User: The target is a DEAD/DEAH box helicase from Pseudomonadota, possibly just one domain, and the binder is a nanobody.

Target: MIQSDSLSTWTGVDVDNLMEVQNLVEDGFDDFIKETLASWNIQYLTDIQQHAVKAGVMLGQSMIVSAPTSSGKTLVGELAALAGIRSGKQIIYLVSHKALADQKYLDFYQRFGESAKTPLATIGLSTGDREEGDVDAQFTVATYEKALGLLLAGQLRSNDAVVIADELQILREEGRGPEIETLCAVVVKSYWPQVYSYASIFVLTR

Starting nanobody: QVQLVESGGGLVQPGRSLRLSCAASGYTISKKNVAWYRQAPGKQRELVASILPGGYPNYADSVKGRFTISRDNGKNTVYLQMNSLKPEDTAVYYCNVNALDYWGQGTQVTVSS

The predicted pose of the binder on its target:
Amino acid sequence: MIQSDSLSTWTGVDVDNLMEVQNLVEDGFDDFIKETLASWNIQYLTDIQQHAVKAGVMLGQSMIVSAPTSSGKTLVGELAALAGIRSGKQIIYLVSHKALADQKYLDFYQRFGESAKTPLATIGLSTGDREEGDVDAQFTVATYEKALGLLLAGQLRSNDAVVIADELQILREEGRGPEIETLCAVVVKSYWPQVYSYASIFVLTR
Amino acid sequence: QVQLVESGGGLVQPGRSLRLSCAASGYTISKKNVAWYRQAPGKQRELVASILPGGYPNYADSVKGRFTISRDNGKNTVYLQMNSLKPEDTAVYYCNVNALDYWGQGTQVTVSS
Repeated sequence: MIQSDSLSTWTGVDVDNLMEVQNLVEDGFDDFIKETLASWNIQYLTDIQQHAVKAGVMLGQSMIVSAPTSSGKTLVGELAALAGIRSGKQIIYLVSHKALADQKYLDFYQRFGESAKTPLATIGLSTGDREEGDVDAQFTVATYEKALGLLLAGQLRSNDAVVIADELQILREEGRGPEIETLCAVVVKSYWPQVYSYASIFVLTR
Repeated sequence: QVQLVESGGGLVQPGRSLRLSCAASGYTISKKNVAWYRQAPGKQRELVASILPGGYPNYADSVKGRFTISRDNGKNTVYLQMNSLKPEDTAVYYCNVNALDYWGQGTQVTVSS
């Protein structure tokens, strides 16, 4: 009943406890991942990023990451995306507002897309009534309400996905909490109850 | 819509090799994630190998060292070289682009002693 899927939770940041990327030995953290992080100019992991790696982010383990702004939470989502891309999964990155979606789209295009030093995936953007980037992208940035609309219309076309819900707390702060609860329930009922576990959910919140 | 054609399957003895092709017409796959999946009777479809837009491959543990995925952008085609075939490799093989839920007819591979 309660989750055969474990959902790991970690809070707190210790910026004085950095771990050098080259010294990581966790499963799923191979030379390709290390070289990719190096190409992003990332040589060290912050405390929260280290905890996410040890909790299985590279193995697709669903988790909630609660930490202050500037703690490096976005990289946890990007690690989840990397793992999902290599495992043949669609990536759905959820943000609270169109402007944030535009910004994340451009950032992920630089890191993952065709302009990256090592292209990893095609990148798409889906907000409001607009679709930009690759229509059939493997890595899509979307607003929460747009993603819910697509789910309810039966228009999300992946049976196996990594869902990254960024800045979830902003929806509660703006009185959109019931919509968050609805989206989570629909995602769980629509995509996880089918034969076998095929979605990982990563919540990046304060 | 993605239109992909798988070919190269057949009946072979254990220990032999086959080369599968995934070709696209009217649709460019050179900058996309392309993957091979297989489905044996009564089993779920499973990922066999994938190749990222940048060319990095990934393999299921059951095929590492025996299978090689590659891409020929000039022919808009992705290949799966399958060496040292085992009866357990018997399945219909499908290619897939960007992990989308679009599937063609596949190509049958049968490894029989």

How does this design sit?

Expert: With each chain numbered sequentially, not by an antibody scheme, CDR1 reaches target E114, I85 and Q138. CDR2 lies against target F32, R86 and P119 to A121, while CDR3 meets target K89, Q90, T122, D136, Q138 and R157. Framework Y37 and L47 touch target G88 and S87, respectively. Every structure and change in binding here is computed, not measured.

User: Predict how the first round's swap, K32R, shifts affinity.

Expert: Downward; predicted affinity drops sharply. Binder K32 only grazes target T122 and D134, yet arginine leaves no reliable pose. Such light contacts don't explain the loss.

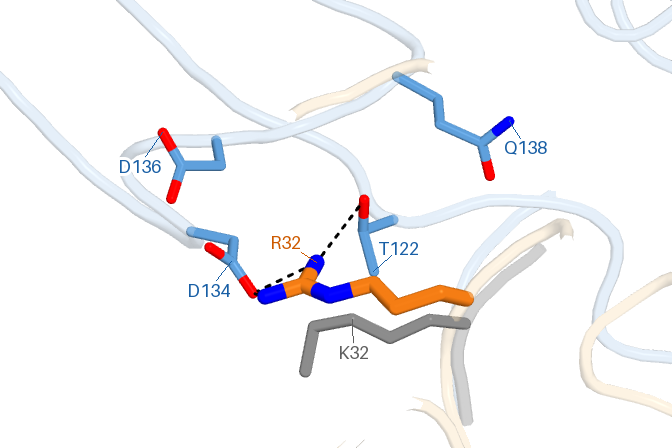
K32R near target T122, D134 and D136, with the old side chain gray, the new one orange and target residues blue. In every panel, a dashed line is a polar contact in that particular model; the text counts only contacts that most of the models share.

User: Which way does affinity move with D101Y?

Expert: Steeply downward, by prediction. Binder D101 rests against target R157, and the tyrosine variant cannot be placed with confidence. A small acid probably suits that positive neighbour better than a bulky ring.

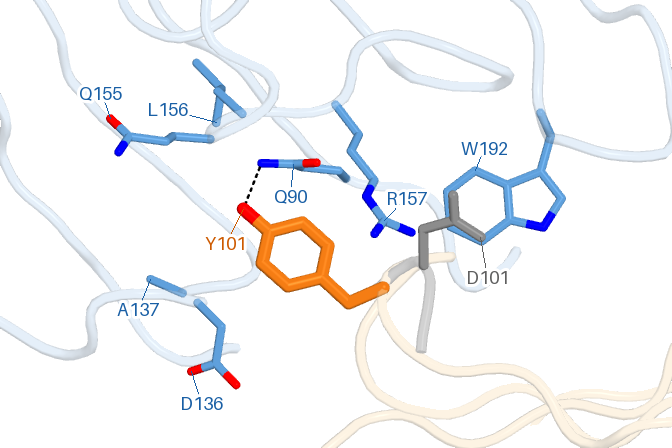
D101Y beside target Q90, D136 and R157.

User: Rate K31G: helps, hurts, or neutral?

Expert: It helps predicted binding and becomes the incumbent, the design later swaps build on. Binder K31's salt bridge to target E114 goes, and glycine merely brushes target T122. Binder D101 gains a salt bridge to target R157 and A99 meets target Q138, though CDR2 loses some contact. Glycine may let the loops settle differently.

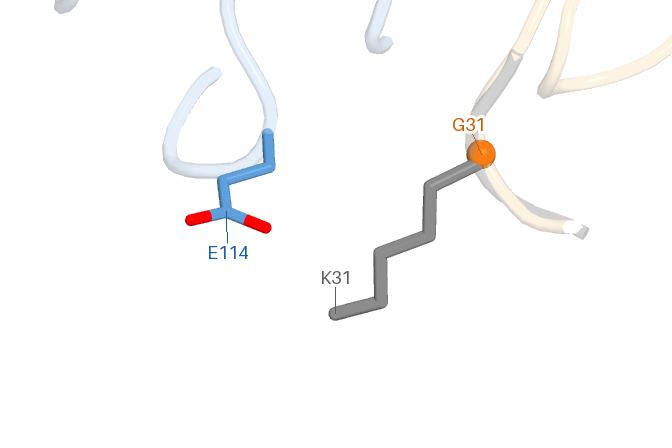
K31G beside target E114.

User: Predict the direction for Y27F.

Expert: Downward; predicted affinity falls a long way. Binder Y27 leans on target D136, and without its hydroxyl no convincing pose emerges. A ring able to donate a hydrogen bond may suit that acid.

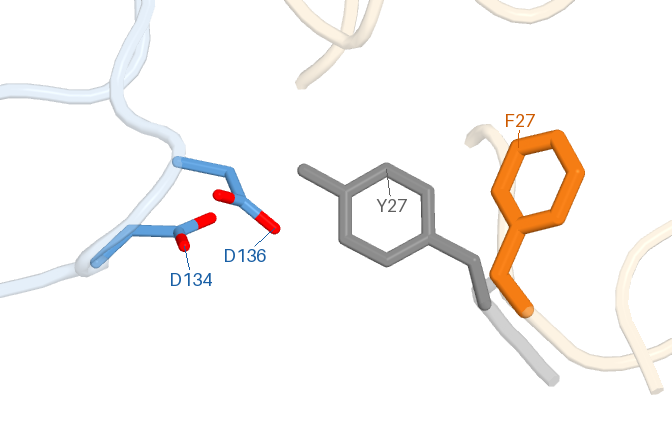
Y27F near target D134 and D136.

User: Where does affinity go with D101T?

Expert: Far downward, as modelled. Threonine cannot replace binder D101's salt bridge to target R157, and the pose becomes uncertain, suggesting that charge matters.

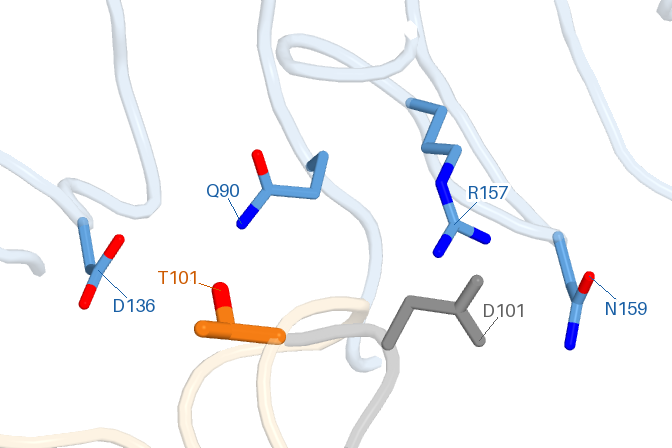
D101T overlaid on the earlier pose, near target D136, R157 and N159.

User: Does D101E help, hurt, or do neither?

Expert: It hurts predicted binding badly. Glutamate keeps the charge that pairs with target R157, yet yields no dependable pose. Aspartate's shorter reach seems to matter too.

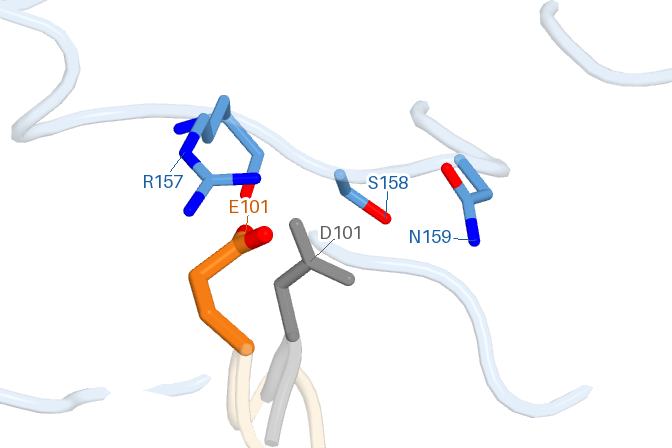
D101E overlaid on the earlier pose, near target R157, S158 and N159.

User: Predict the shift with N58F.

Expert: Upward; affinity is expected to rise, and this is the new incumbent. Binder N58's hydrogen bond to the target R86 backbone gives way to a ring lying against target F32 and R86. Aromatic packing plausibly outweighs that loss, along with the loss of binder D101's salt bridge and of binder P53's contact with target L120.

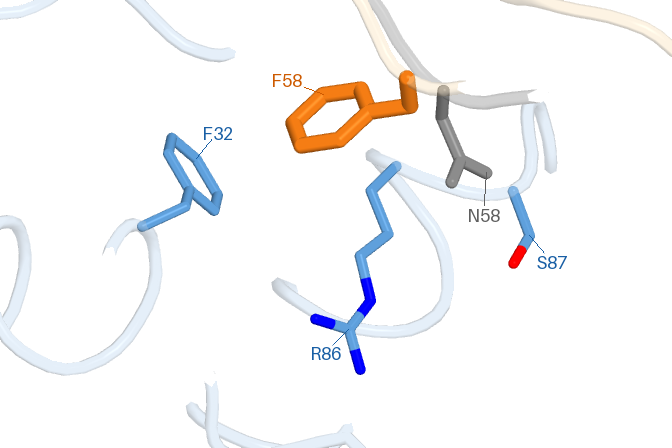
N58F beside target F32, R86 and S87.

User: Which direction does F58R take affinity?

Expert: Strongly downward in the prediction. The ring's packing against target F32 and R86 is gone, and no trustworthy pose remains. Target R86 may repel the added positive charge.

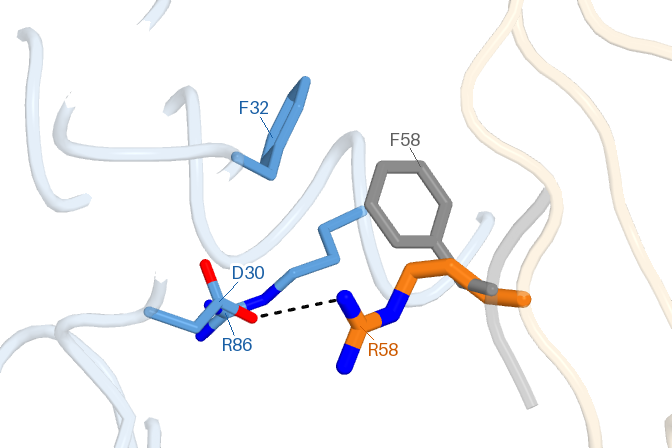
F58R near target D30, F32 and R86.

User: How would you rate Y27W?

Expert: Neutral for predicted binding, so the incumbent stays. Tryptophan gives up binder Y27's contact with target D136 and finds no steady partner, while binder N98 picks up target Q138. The contacts don't explain why it fares better than phenylalanine.

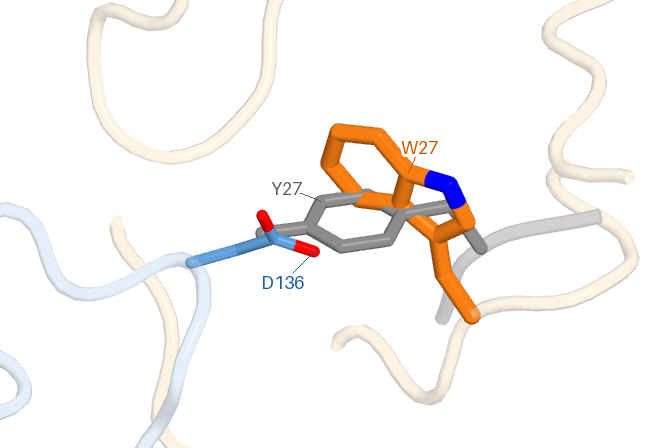
Y27W beside target D136.

User: Predict which way A99W shifts affinity.

Expert: Downward; modelled affinity drops. Binder A99 nestles against target K89, Q90 and Q138, and tryptophan keeps only the glutamines. Its bulk may displace the nanobody, which gains contacts elsewhere but loses framework L47's hold on target S87.

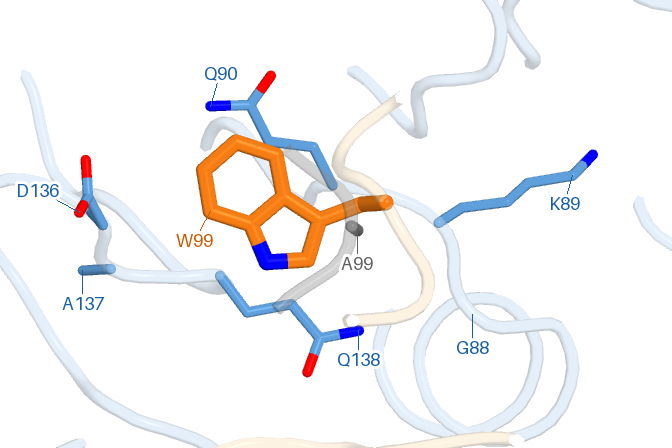
A99W among target K89, Q90 and Q138.

User: Which way does affinity move with N33I?

Expert: Sharply downward, by prediction. Binder N33 hydrogen bonds to target Q138 and the target L120 backbone. Isoleucine's side chain can make neither bond, and no credible pose is found. The lost bonds, its branched shape, or both could be responsible.

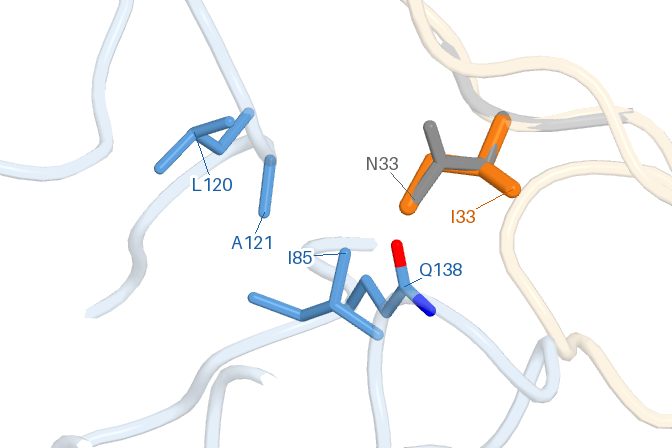
N33I near target I85, L120, A121 and Q138.

User: Rate L100I: helps, hurts, or neutral?

Expert: It hurts predicted binding. Both side chains touch target D136, but neighbouring binder A99 loses target Q138. Branching closer to the backbone may nudge CDR3 aside.

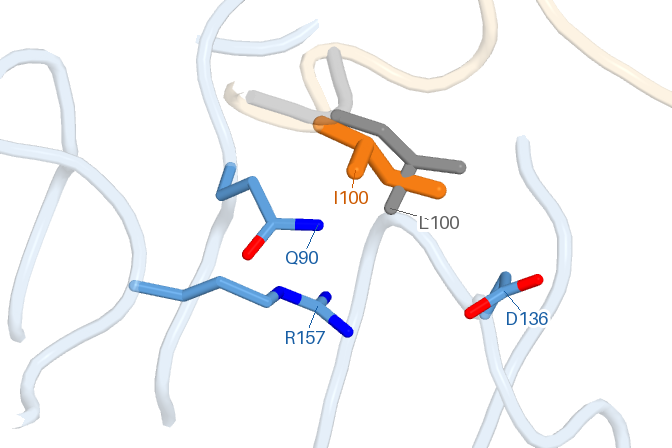
L100I near target Q90, D136 and R157.

User: Predict the direction for Y56M.

Expert: Neither direction; computed affinity is about unchanged, and the swap is not kept. Methionine covers target F32 as tyrosine does, so a ring seems optional. Elsewhere, the binder gains packing with target I85 and L120 but loosens around target Q138.

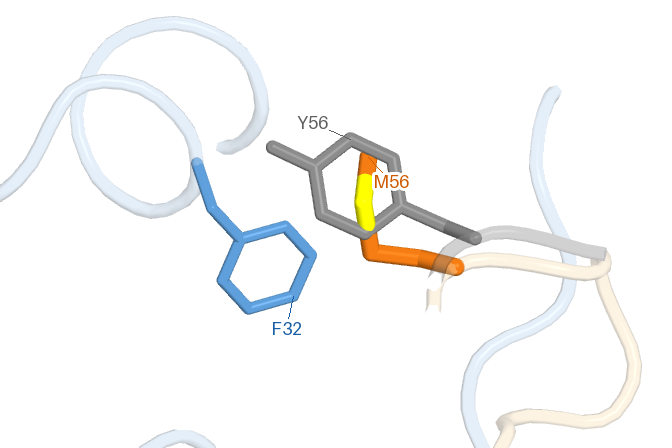
Y56M beside target F32.

User: Where does affinity go with L100D?

Expert: Downward; expected affinity falls steeply. Binder L100 sits against target D136, whereas aspartate leaves the pose unresolved. It probably both loses leucine's fit and brings like charges together.

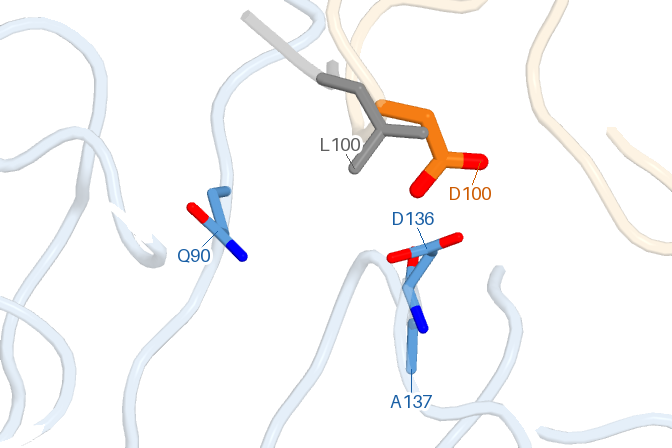
L100D near target Q90, D136 and A137.

User: Does A99G help, hurt, or do neither?

Expert: Neither; binding is predicted to stay about level, and the incumbent stands. The binder trades alanine's packing against target K89, Q90 and Q138 for a backbone-to-backbone hydrogen bond with target N159. With other contacts shifting too, gains and losses appear to cancel.

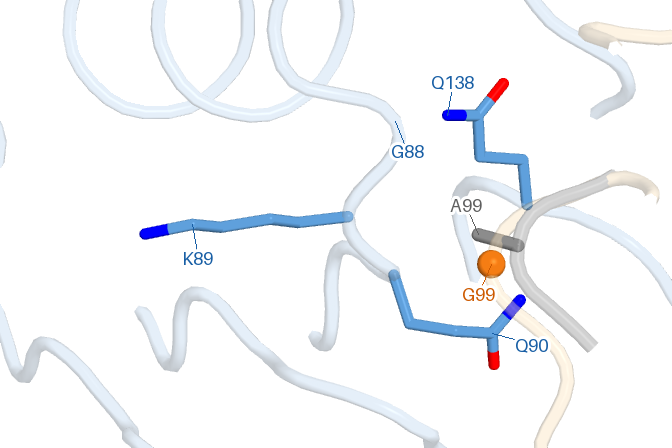
A99G among target K89, Q90 and Q138.

User: Predict how N33M shifts affinity.

Expert: Upward; predicted affinity rises, making this the incumbent. Methionine gives up binder N33's hydrogen bonds to target L120 and Q138 and settles against target G88. Binder L52 now reaches target I85, and binder P53 regains target L120 and A121. Those hydrogen bonds look dispensable, so isoleucine's trouble is probably shape: a flexible, unbranched chain may fit where a branched one cannot.

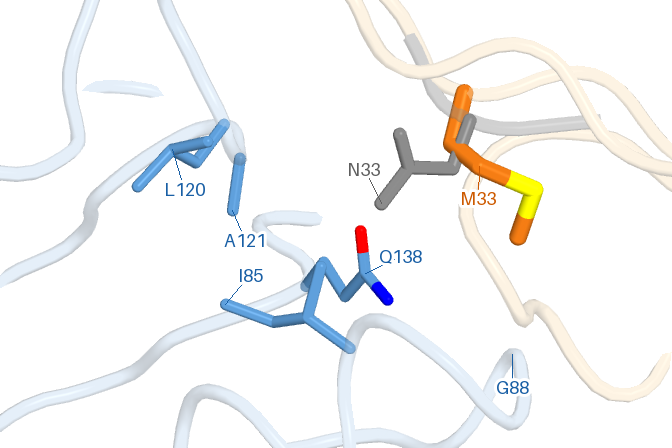
N33M near target I85, G88, L120 and Q138.

User: Which direction does affinity move with Y56K?

Expert: Nowhere much; it is predicted to stay put, and tyrosine is retained. Lysine also lies against target F32, with no contacts changing elsewhere. Its long carbon chain presumably stands in for the ring, much as methionine does.

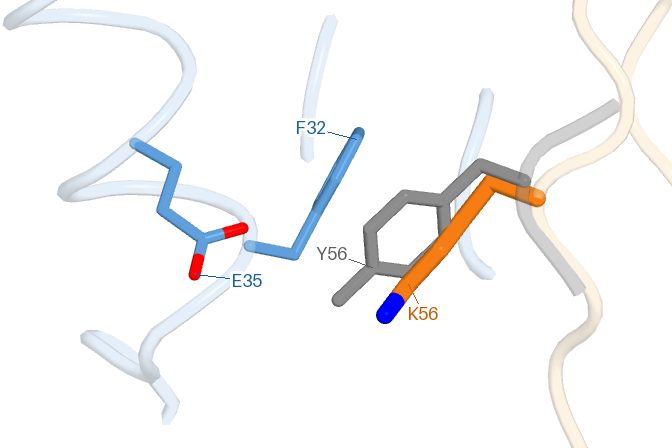
Y56K near target F32 and E35.

User: Rate K32Y: helps, hurts, or neutral?

Expert: It hurts modelled binding, so the incumbent holds. Where lysine only skims target T122 and D134, tyrosine presses on both and hydrogen bonds to the aspartate. Binder Y27 also gains a hydrogen bond to target D136, while binder A99 loses target Q138. The contacts don't readily explain the drop, though burying those acids might cost more than the new bonds repay.

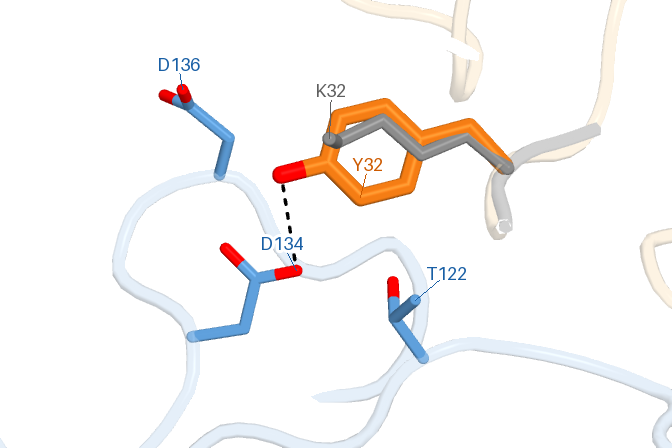
K32Y near target T122, D134 and D136.

User: Which design comes out best overall?

Expert: The one carrying K31G, N33M and N58F. It is predicted to bind far better than the start, with a confidently modelled interface.

Final nanobody: QVQLVESGGGLVQPGRSLRLSCAASGYTISGKMVAWYRQAPGKQRELVASILPGGYPFYADSVKGRFTISRDNGKNTVYLQMNSLKPEDTAVYYCNVNALDYWGQGTQVTVSS

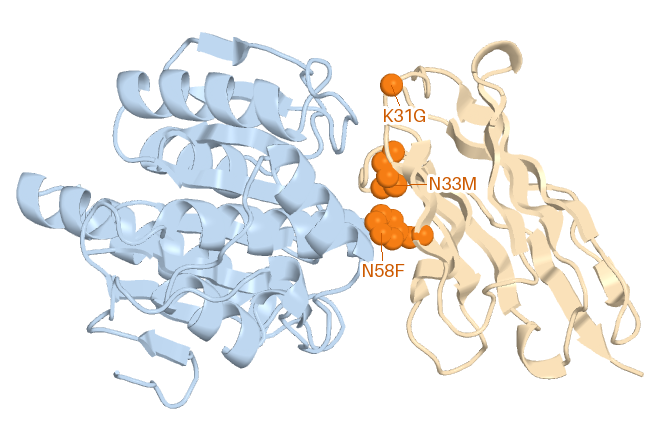
The final complex, with the target pale blue, the binder pale orange and the side chains that differ from the start as orange spheres.

User: What does this target want from a binder?

Expert: The predictions favor nonpolar packing around target F32, I85 to G88 and P119 to A121, supplied by binder M33, L52, P53 and F58. Binder position 56 covers target F32 about equally well as tyrosine, methionine or lysine, and position 31 does better with glycine than with a salt-bridging lysine.

On the polar side, they favor binder D101 paired with target R157, binder L100 and Y27 against target D136, and a small residue at binder position 99. Binder N98 hydrogen bonds to target T122 and D136, though no round tests it.

In the binder, they argue against replacing D101, even with glutamate, and against phenylalanine at 27, arginine or tyrosine at 32, isoleucine at 33 or 100, arginine at 58, tryptophan at 99 and aspartate at 100.